Review of mutations in a nanobody designed against an archaeal baseplate protein

Target, an archaeal baseplate protein: MALPKLNIVKHNLILPSTGKKYIFRPFLVKEEKILMMAMESGEATDMIHALRDIITSCVEGDIKVNDLPMFDIEYIFLQLRSRSIGEKTPITYSLENDNCEKVKGANCSYLVEINLDEVQVEKNKDHKDIIDLTKEIKIKMRYPKIEASAEIIGLDGEKLIDKTFSMIGDCMEYIMEREEMHQTSDYSQKEVDDFLNSLSSPQFREIQKFFDTMPKLRKEVTAKCSECGKENKRVLEGLGDFFV

Starting nanobody: QVQLQESGGGLVQPGGSLRLSCAASGLPISSYNTGWFRQAPGKEREFVAMINFLLGDTDYADSVKGRFTISRDNGKNTVYLQMDSLKPEDTAVYYCAARRYWRWFSTEPEDYRSWGQGTQVTVSS

Predicted structure:
């Protein structure tokens, strides 16, 4: 004899990167446990595994989480949170070197309530995934995957530079020479790295624009100090800004 | 968390030069995008210059291109803004700002999380 199964209301989401439709259910206690355990460990790898497991468990169908860009992962999690706990969340913060006009010696404590249903993945109309390096050479870029993005978090100095270049190389899908296509998967890692390292600074800057202009989970807010009413504008980007 | 302290502001005649310094403590400035912003009385804080974490690539507001130069000394954990050919319209409080490596070229004040106190630059005849 099995224990009774509880009915769960399901919801729709549209994946920002592809427009593909999925059906999902809210968090259950088991997903909350996964998330809390990952937060307690403090390891970026554990958090990535938790996000992957939670999305796989809550979203119906064959969603390949490891193939999604971070802005899709963040959007899906935002939708899950909104339907699981509620769409409204308070954000409170203070700024260094910011003196409250009413409470002497204290920084302002800014407060705003965010409606998570109003947060969208921002798209930039100047964004191009095909980069013109010369009149004859173009690169097709793809978005970084969740695992590559996570390997960079917390790195400093030379390790940060090395891993960032590795990620950029992995984002080059193919190189077009006139009309001849070179799939980067047909070349060794060293050959791809050598090509990336051969770029001039202006050419490399065009690749950096791909990352700066790619879609982002973003919300501009105006918060007010609870004491003096002073306003502060802040851009919320990524899960860290919307949640603890 | 990185802490930032500006210095080098002052009074200068039109056509003169100043060098602003932004000393960082806590964490290595080389892991941050670092920028200079300025705010004149009654105006919004506006972008002046930035230097990115990856290769030290720079960007400048159109109003300062060719006159201002941002640079970084990782050994001193300091970012500089060399201001040449100063004009009265450059008069403002100049702020140093930093954001850890999540954007490569950040020109909006709202993108930055760490800010200094600011240093006054006055260009007057």
């Amino acid at each position: 004899m099995a224990l009774p199964k509880l009915n769960i209301v399901k919801h729709n989401l549209i994946l920002p990167s592809t427009g593909k439709k999925y059906i999902f259910r809210p968090f259950l206690v088991k997903e909350e446990k996964i998330l809390m355990m990952a937060m307690e460990s403090g390891e970026a790898t554990d958090m990535i595994h938790a996000l992957r497991d939670i999305i796989t468990s809550c979203v119906e169908g064959d969603i390949k989480v490891n193939d999604l860009p971070m802005f899709d992962i963040e959007y899906i999690f935002l939708q899950l949170r909104s339907r699981s706990i509620g769409e409204k969340t308070p954000i409170t913060y203070s700024l260094e070197n910011d003196n409250c006009e009413k409470v002497k010696g204290a920084n302002c404590s800014y407060l705003v309530e965010i409606n998570l249903d109003e947060v969208q993945v921002e798209k930039n109309k100047d964004h191009k995934d095909i980069i013109d390096l010369t009149k004859e050479i173009k690169i097709k870029m793809r978005y970084p995957k969740i695992e590559a993005s996570a390997e960079i978090i917390g790195l400093d100095g030379e390790k940060l530079i090395d891993k960032t270049f590795s990620m950029i190389g992995d984002c080059m899908e193919y190189i077009m020479e006139r009309e001849e296509m070179h799939q980067t998967s047909d070349y060794s890692q060293k050959e791809v790295d050598d090509f990336l390292n051969s770029l001039s600074s202006p050419q490399f800057r065009e690749i950096q624009k791909f990352f700066d202009t790619m879609p982002k989970l973003r919300k501009e807010v105006t918060a007010k100090c609870s004491e003096c009413g002073k306003e502060n504008k802040r851009v919320l980007e990524g899960l860290g800004d919307f949640f603890v | 968390q990185v802490q930032l302290q500006e210095s080098g502001g002052g009074l200068v005649q039109p056509g003169g030069s100043l060098r602003l310094s932004c000393a960082a403590s806590g964490l290595p400035i080389s892991s941050y995008n670092t920028g200079w912003f300025r705010q004149a009385p009654g105006k919004e804080r506006e972008f002046v210059a930035m230097i990115n974490f990856l290769l030290g690539d720079t960007d400048y507001a159109d109003s300062v291109k060719g006159r201002f130069t941002i640079s970084r000394d990782n050994g001193k954990n300091t970012v500089y803004l060399q201001m040449d050919s100063l004009k009265p319209e450059d008069t403002a409080v100049y702020y140093c700002a930093a954001r850890r490596y999540w954007r490569w070229f950040s020109t909006e004040p709202e993108d930055y999380r760490s800010w200094g106190q600011g240093t006054q630059v006055t260009v007057s005849s």

In the starting model, the nanobody's CDR2 and CDR3 loops covered a helical target surface that included Leu160, Ile161, Thr164, Phe165, Phe204 and Phe211, bordered by Arg205, Gln208 and Asp212. The end of CDR3 reached target strands carrying Arg218, Glu220 and Lys233 to Val235. All structures and outcomes here were computed, not measured. Numbering is sequential along each chain and follows no antibody scheme.

Serine in place of Phe105 in CDR3 was predicted to be neutral. The ring's contacts with target Arg205 and Gln208 disappeared, but serine kept the backbone hydrogen bond to target Asp212 and added another through its side chain, which may have compensated. The starting design remained the parent sequence.

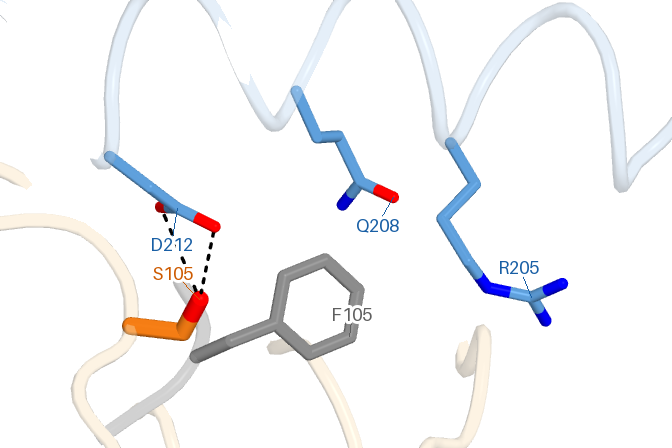
Serine (orange) in place of Phe105 (gray), with target Arg205, Gln208 and Asp212 (blue). The close-ups each come from a single predicted structure, whose polar contacts are dashed; only those that persist from model to model count as bonds in the text.

A variant with glutamine in place of Phe53 in CDR2 and serine in place of Tyr101 in CDR3 underperformed in silico and was dropped. Both rings had rested against target Leu160, and the tyrosine also against Ile152 and Ile153. The variant could not be placed reliably. Lost hydrophobic contact was a plausible cause, though neither mutation was tested alone.

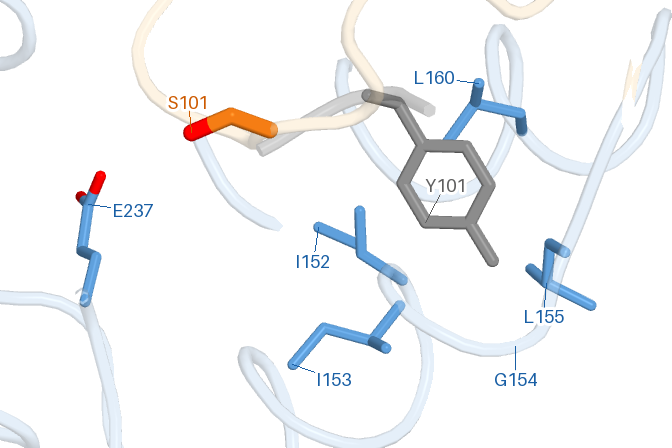
Serine in place of Tyr101, with target Ile152, Ile153, Leu155 and Leu160.

Glutamate in place of Asp59 in CDR2 made no appreciable difference to the prediction and was not kept. Either acid formed a salt bridge with target Arg205, suggesting that this pairing could accommodate an extra methylene.

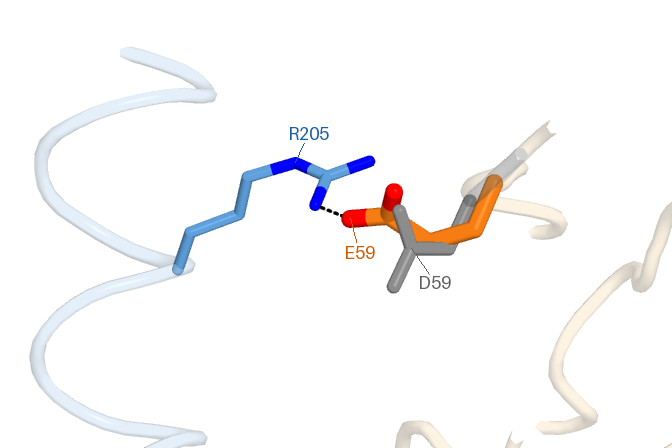
Glutamate in place of Asp59, with target Arg205.

Alanine in place of Glu110 in CDR3 was predicted to be beneficial. The glutamate had lain against target Lys233 and Arg234, but also near the negative charge of Glu220. Alanine kept the Arg234 contact, and relief of the repulsion probably outweighed the loss of hydrogen bonds from binder Asn52 and Asp57 to target Gln208. This variant became the parent sequence.

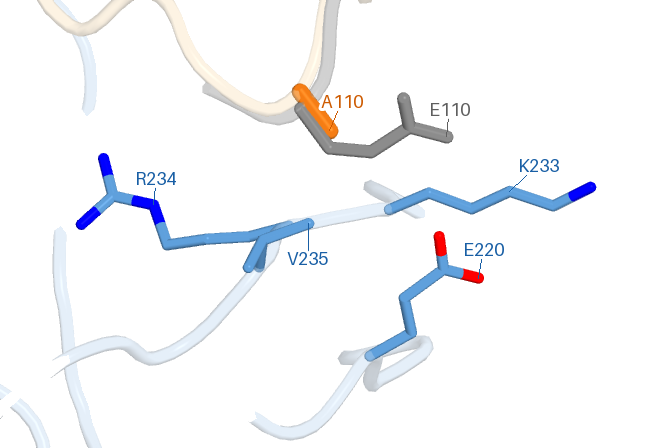
Alanine in place of Glu110, with target Glu220, Lys233, Arg234 and Val235.

Tyrosine in place of Leu54 in CDR2, together with lysine in place of Tyr101, gave a poorer predicted binder and was discarded. Position 54 lost target Phe165, and neighbouring binder Leu55 lost both Phe165 and Phe204, as though the larger ring had displaced the loop. Lys101 still reached target Leu160 and bonded to the nearby backbone, but no longer touched Ile152. Either mutation could have been responsible.

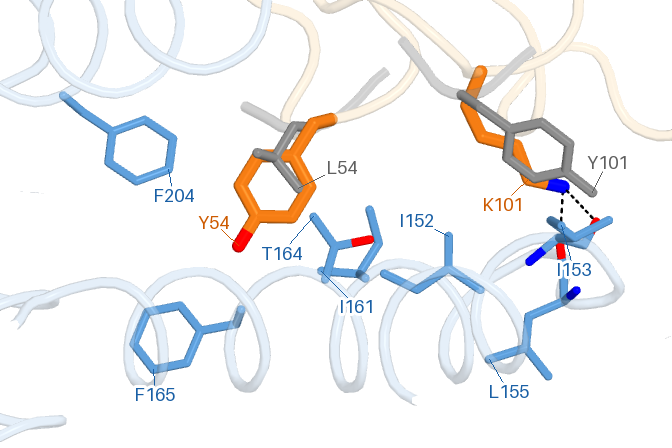
Tyrosine in place of Leu54 and lysine in place of Tyr101, with target Ile152, Leu155, Phe165 and Phe204.

With phenylalanine in place of Trp104 in CDR3, the next variant outperformed the parent sequence in silico by a wide margin. The smaller ring gave up target Ile168 but kept Thr164, Gln208 and Phe211, and it settled against Asp212 while retaining the backbone hydrogen bond there. Binder Asn52 and Asp57 regained their bonds to target Gln208, and binder Arg99 paired with target Asp241. Phenylalanine may have fitted the hollow more easily and let the surrounding loops seat better. It joined Ala110 in the parent sequence.

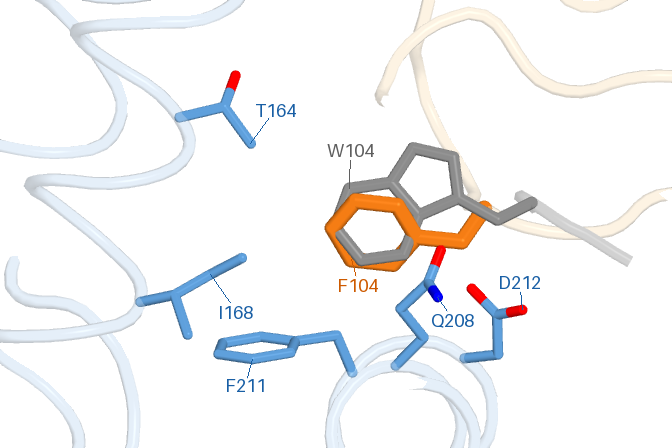
Phenylalanine in place of Trp104, with target Thr164, Ile168, Gln208, Phe211 and Asp212.

Glycine in place of Phe104 was predicted to be strongly deleterious and was rejected. No dependable model of the complex emerged. Removing the ring presumably emptied the space between target Thr164, Gln208 and Phe211, while also making the loop more flexible.

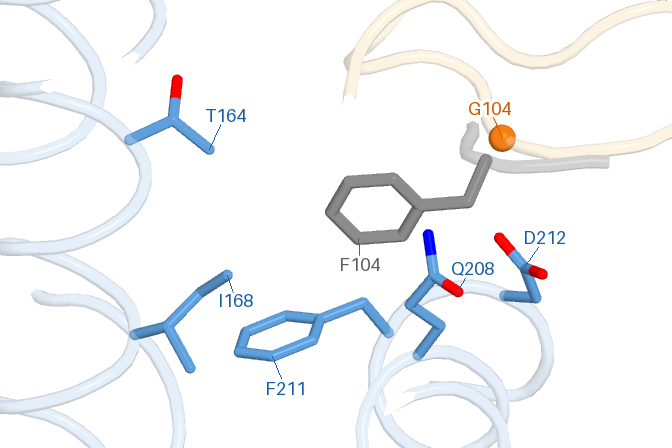
Glycine in place of Phe104, with target Thr164, Gln208, Phe211 and Asp212.

Combining tyrosine in place of Leu54 with glutamate in place of Ala110 produced a much poorer predicted binder, so the parent sequence stood. Once again position 54 lost target Phe165, and binder Leu55 came away from Phe165 and Phe204. Glu110 also restored the like-charge approach to target Glu220. Both effects echoed earlier variants, but their shares of the loss could not be separated.

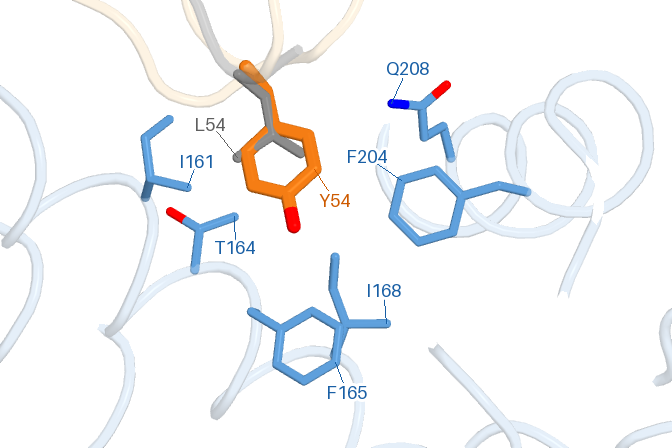
Tyrosine in place of Leu54, with target Ile161, Thr164, Phe165 and Phe204.

Aspartate in place of Ser31 in CDR1 performed about as well as the parent sequence in silico and was not adopted. A hydrogen bond to target Asp156 gave way to a close approach between two acids. The bond to the target's Gly157 backbone survived, and new packing against Asp156 and Leu160 may have offset the repulsion.

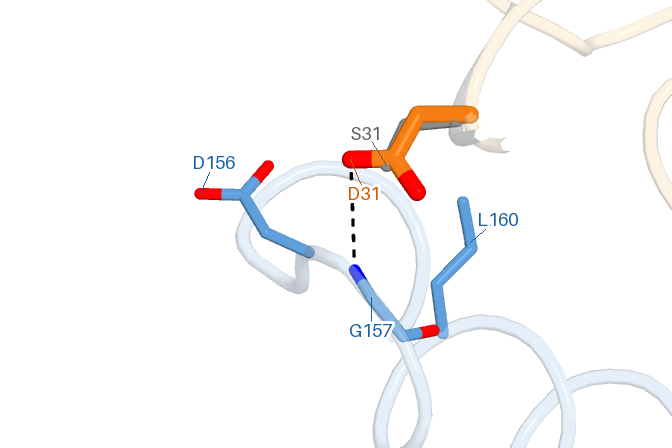
Aspartate in place of Ser31, with target Asp156, Gly157 and Leu160.

Asparagine in place of Leu54 underperformed severely in silico and was set aside. Leucine had nestled among target Ile161, Thr164, Phe165 and Phe204, whereas the variant had no well-defined binding position. The two side chains are similar in size, so the likely cost was putting a polar amide into a largely hydrophobic patch.

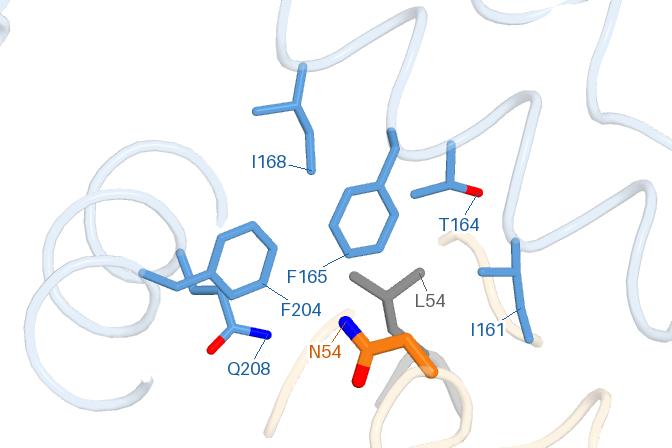
Asparagine in place of Leu54, with target Ile161, Thr164, Phe165 and Phe204.

The prediction for tyrosine in place of Arg113 in CDR3 was neutral, and arginine stayed. Tyrosine preserved the contact with target Arg234 and the hydrogen bond to the Val235 backbone. The salt bridge to target Asp241 became a hydrogen bond, a change perhaps balanced by removing a positive charge from beside Arg234.

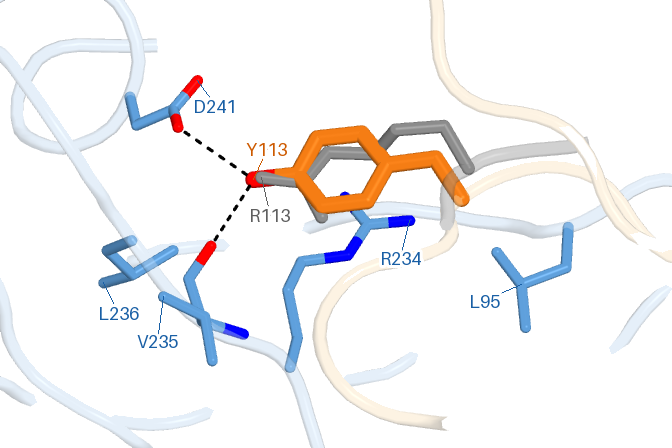
Tyrosine in place of Arg113, with target Arg234, Val235 and Asp241.

Valine in place of Trp102 in CDR3, paired with glutamine in place of Arg113, was also predicted to be neutral, and neither was retained. Valine touched target Glu237 as tryptophan had. Glutamine stayed against target Arg234 without the charge repulsion, but lost the bonds to Val235 and Asp241. Neither large side chain appeared essential, although opposing effects could have cancelled.

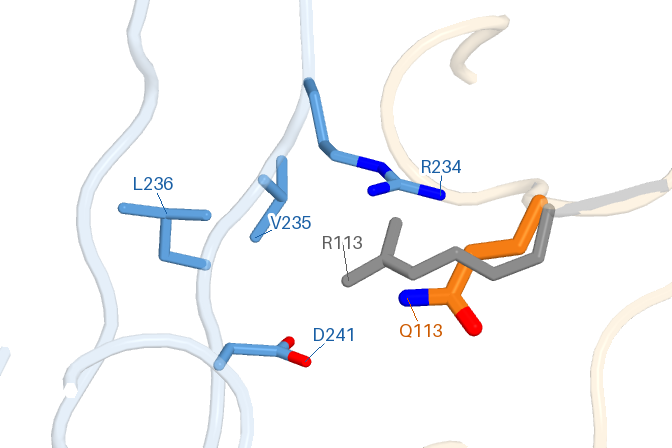
Glutamine in place of Arg113, with target Arg234, Val235 and Asp241.

A variant carrying glutamate in place of Ser31 and tryptophan in place of Phe104 was a far poorer predicted binder and was dropped. Its placement was too uncertain to interpret. Tryptophan reversed an earlier large gain, and glutamate may have been repelled by target Asp156. Earlier designs had docked with Trp104, so that ring alone did not readily explain the whole result.

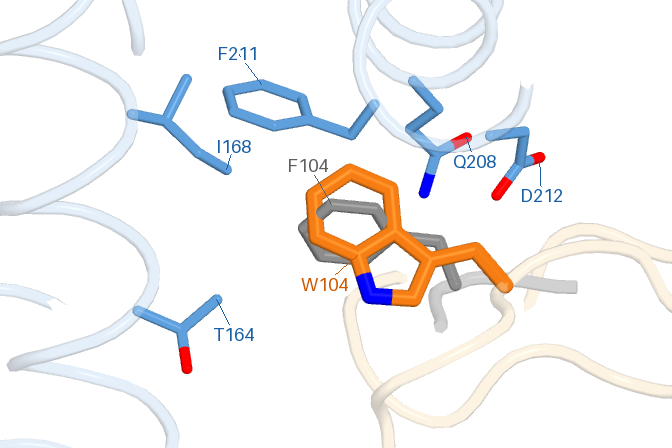
Tryptophan in place of Phe104, with target Thr164, Ile168, Gln208, Phe211 and Asp212.

Tyrosine in place of Phe104 was predicted to be highly deleterious, and phenylalanine remained. The only addition was a hydroxyl, yet no trustworthy arrangement of the complex was found. The hollow by target Thr164 and Phe211 may have lacked either room or a hydrogen-bonding partner for it.

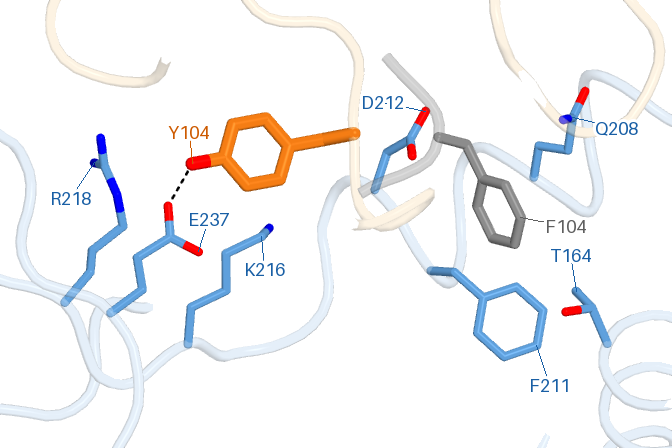
Tyrosine in place of Phe104, with target Thr164, Gln208, Phe211 and Asp212.

Glutamate in place of Asn52 in CDR2 and glutamate in place of Asp111 in CDR3 together outperformed the parent sequence in silico. Glu52 maintained the hydrogen bond to target Gln208, while Glu111 kept the salt bridge to target Arg218 and also reached Val235. Binder Asp57 switched from target Gln208 to a salt bridge with Arg205, and binder Arg99 lost its pairing with target Asp241. The longer side chains may have suited these polar margins, but neither could be credited alone. Both were carried forward.

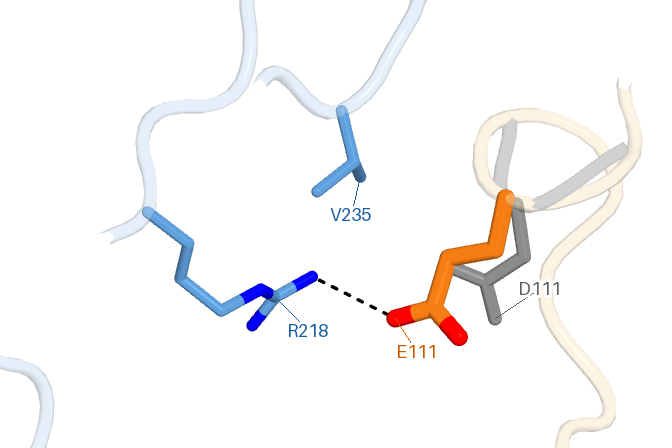
Glutamate in place of Asp111, with target Arg218 and Val235.

The best design overall combined Glu52, Phe104, Ala110 and Glu111. It was a far better predicted binder than the starting nanobody, and its interface was modelled with confidence.

Final sequence: QVQLQESGGGLVQPGGSLRLSCAASGLPISSYNTGWFRQAPGKEREFVAMIEFLLGDTDYADSVKGRFTISRDNGKNTVYLQMDSLKPEDTAVYYCAARRYWRFFSTEPAEYRSWGQGTQVTVSS

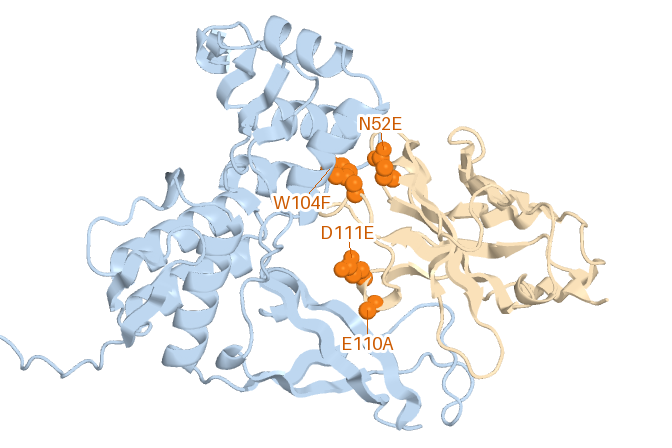
The whole final complex, with the target in pale blue, the nanobody in pale orange and the side chains that differ from the start as orange spheres.

For this target, the predictions favored closely fitted hydrophobic side chains at binder positions 54 and 104. Phenylalanine suited position 104, against target Thr164 and Phe211, far better than tryptophan, tyrosine or glycine. Leucine suited position 54, where it shared target Phe165 and Phe204 with binder Leu55; asparagine and both variants containing Tyr54 fared worse. Keeping binder Phe53 and Tyr101 over target Leu160 also appeared favorable, though the evidence came only from paired mutations.

Around that core, the favored design had acids facing target Arg205 and Arg218, the glutamate pair at binder positions 52 and 111, and a small uncharged residue at 110. Binder positions 31, 59, 102, 105 and 113 tolerated the substitutions tried without gaining from them. The predictions argued chiefly against adding bulk or polarity at the two hydrophobic anchors, removing the ring at 104, and placing an acid beside target Glu220.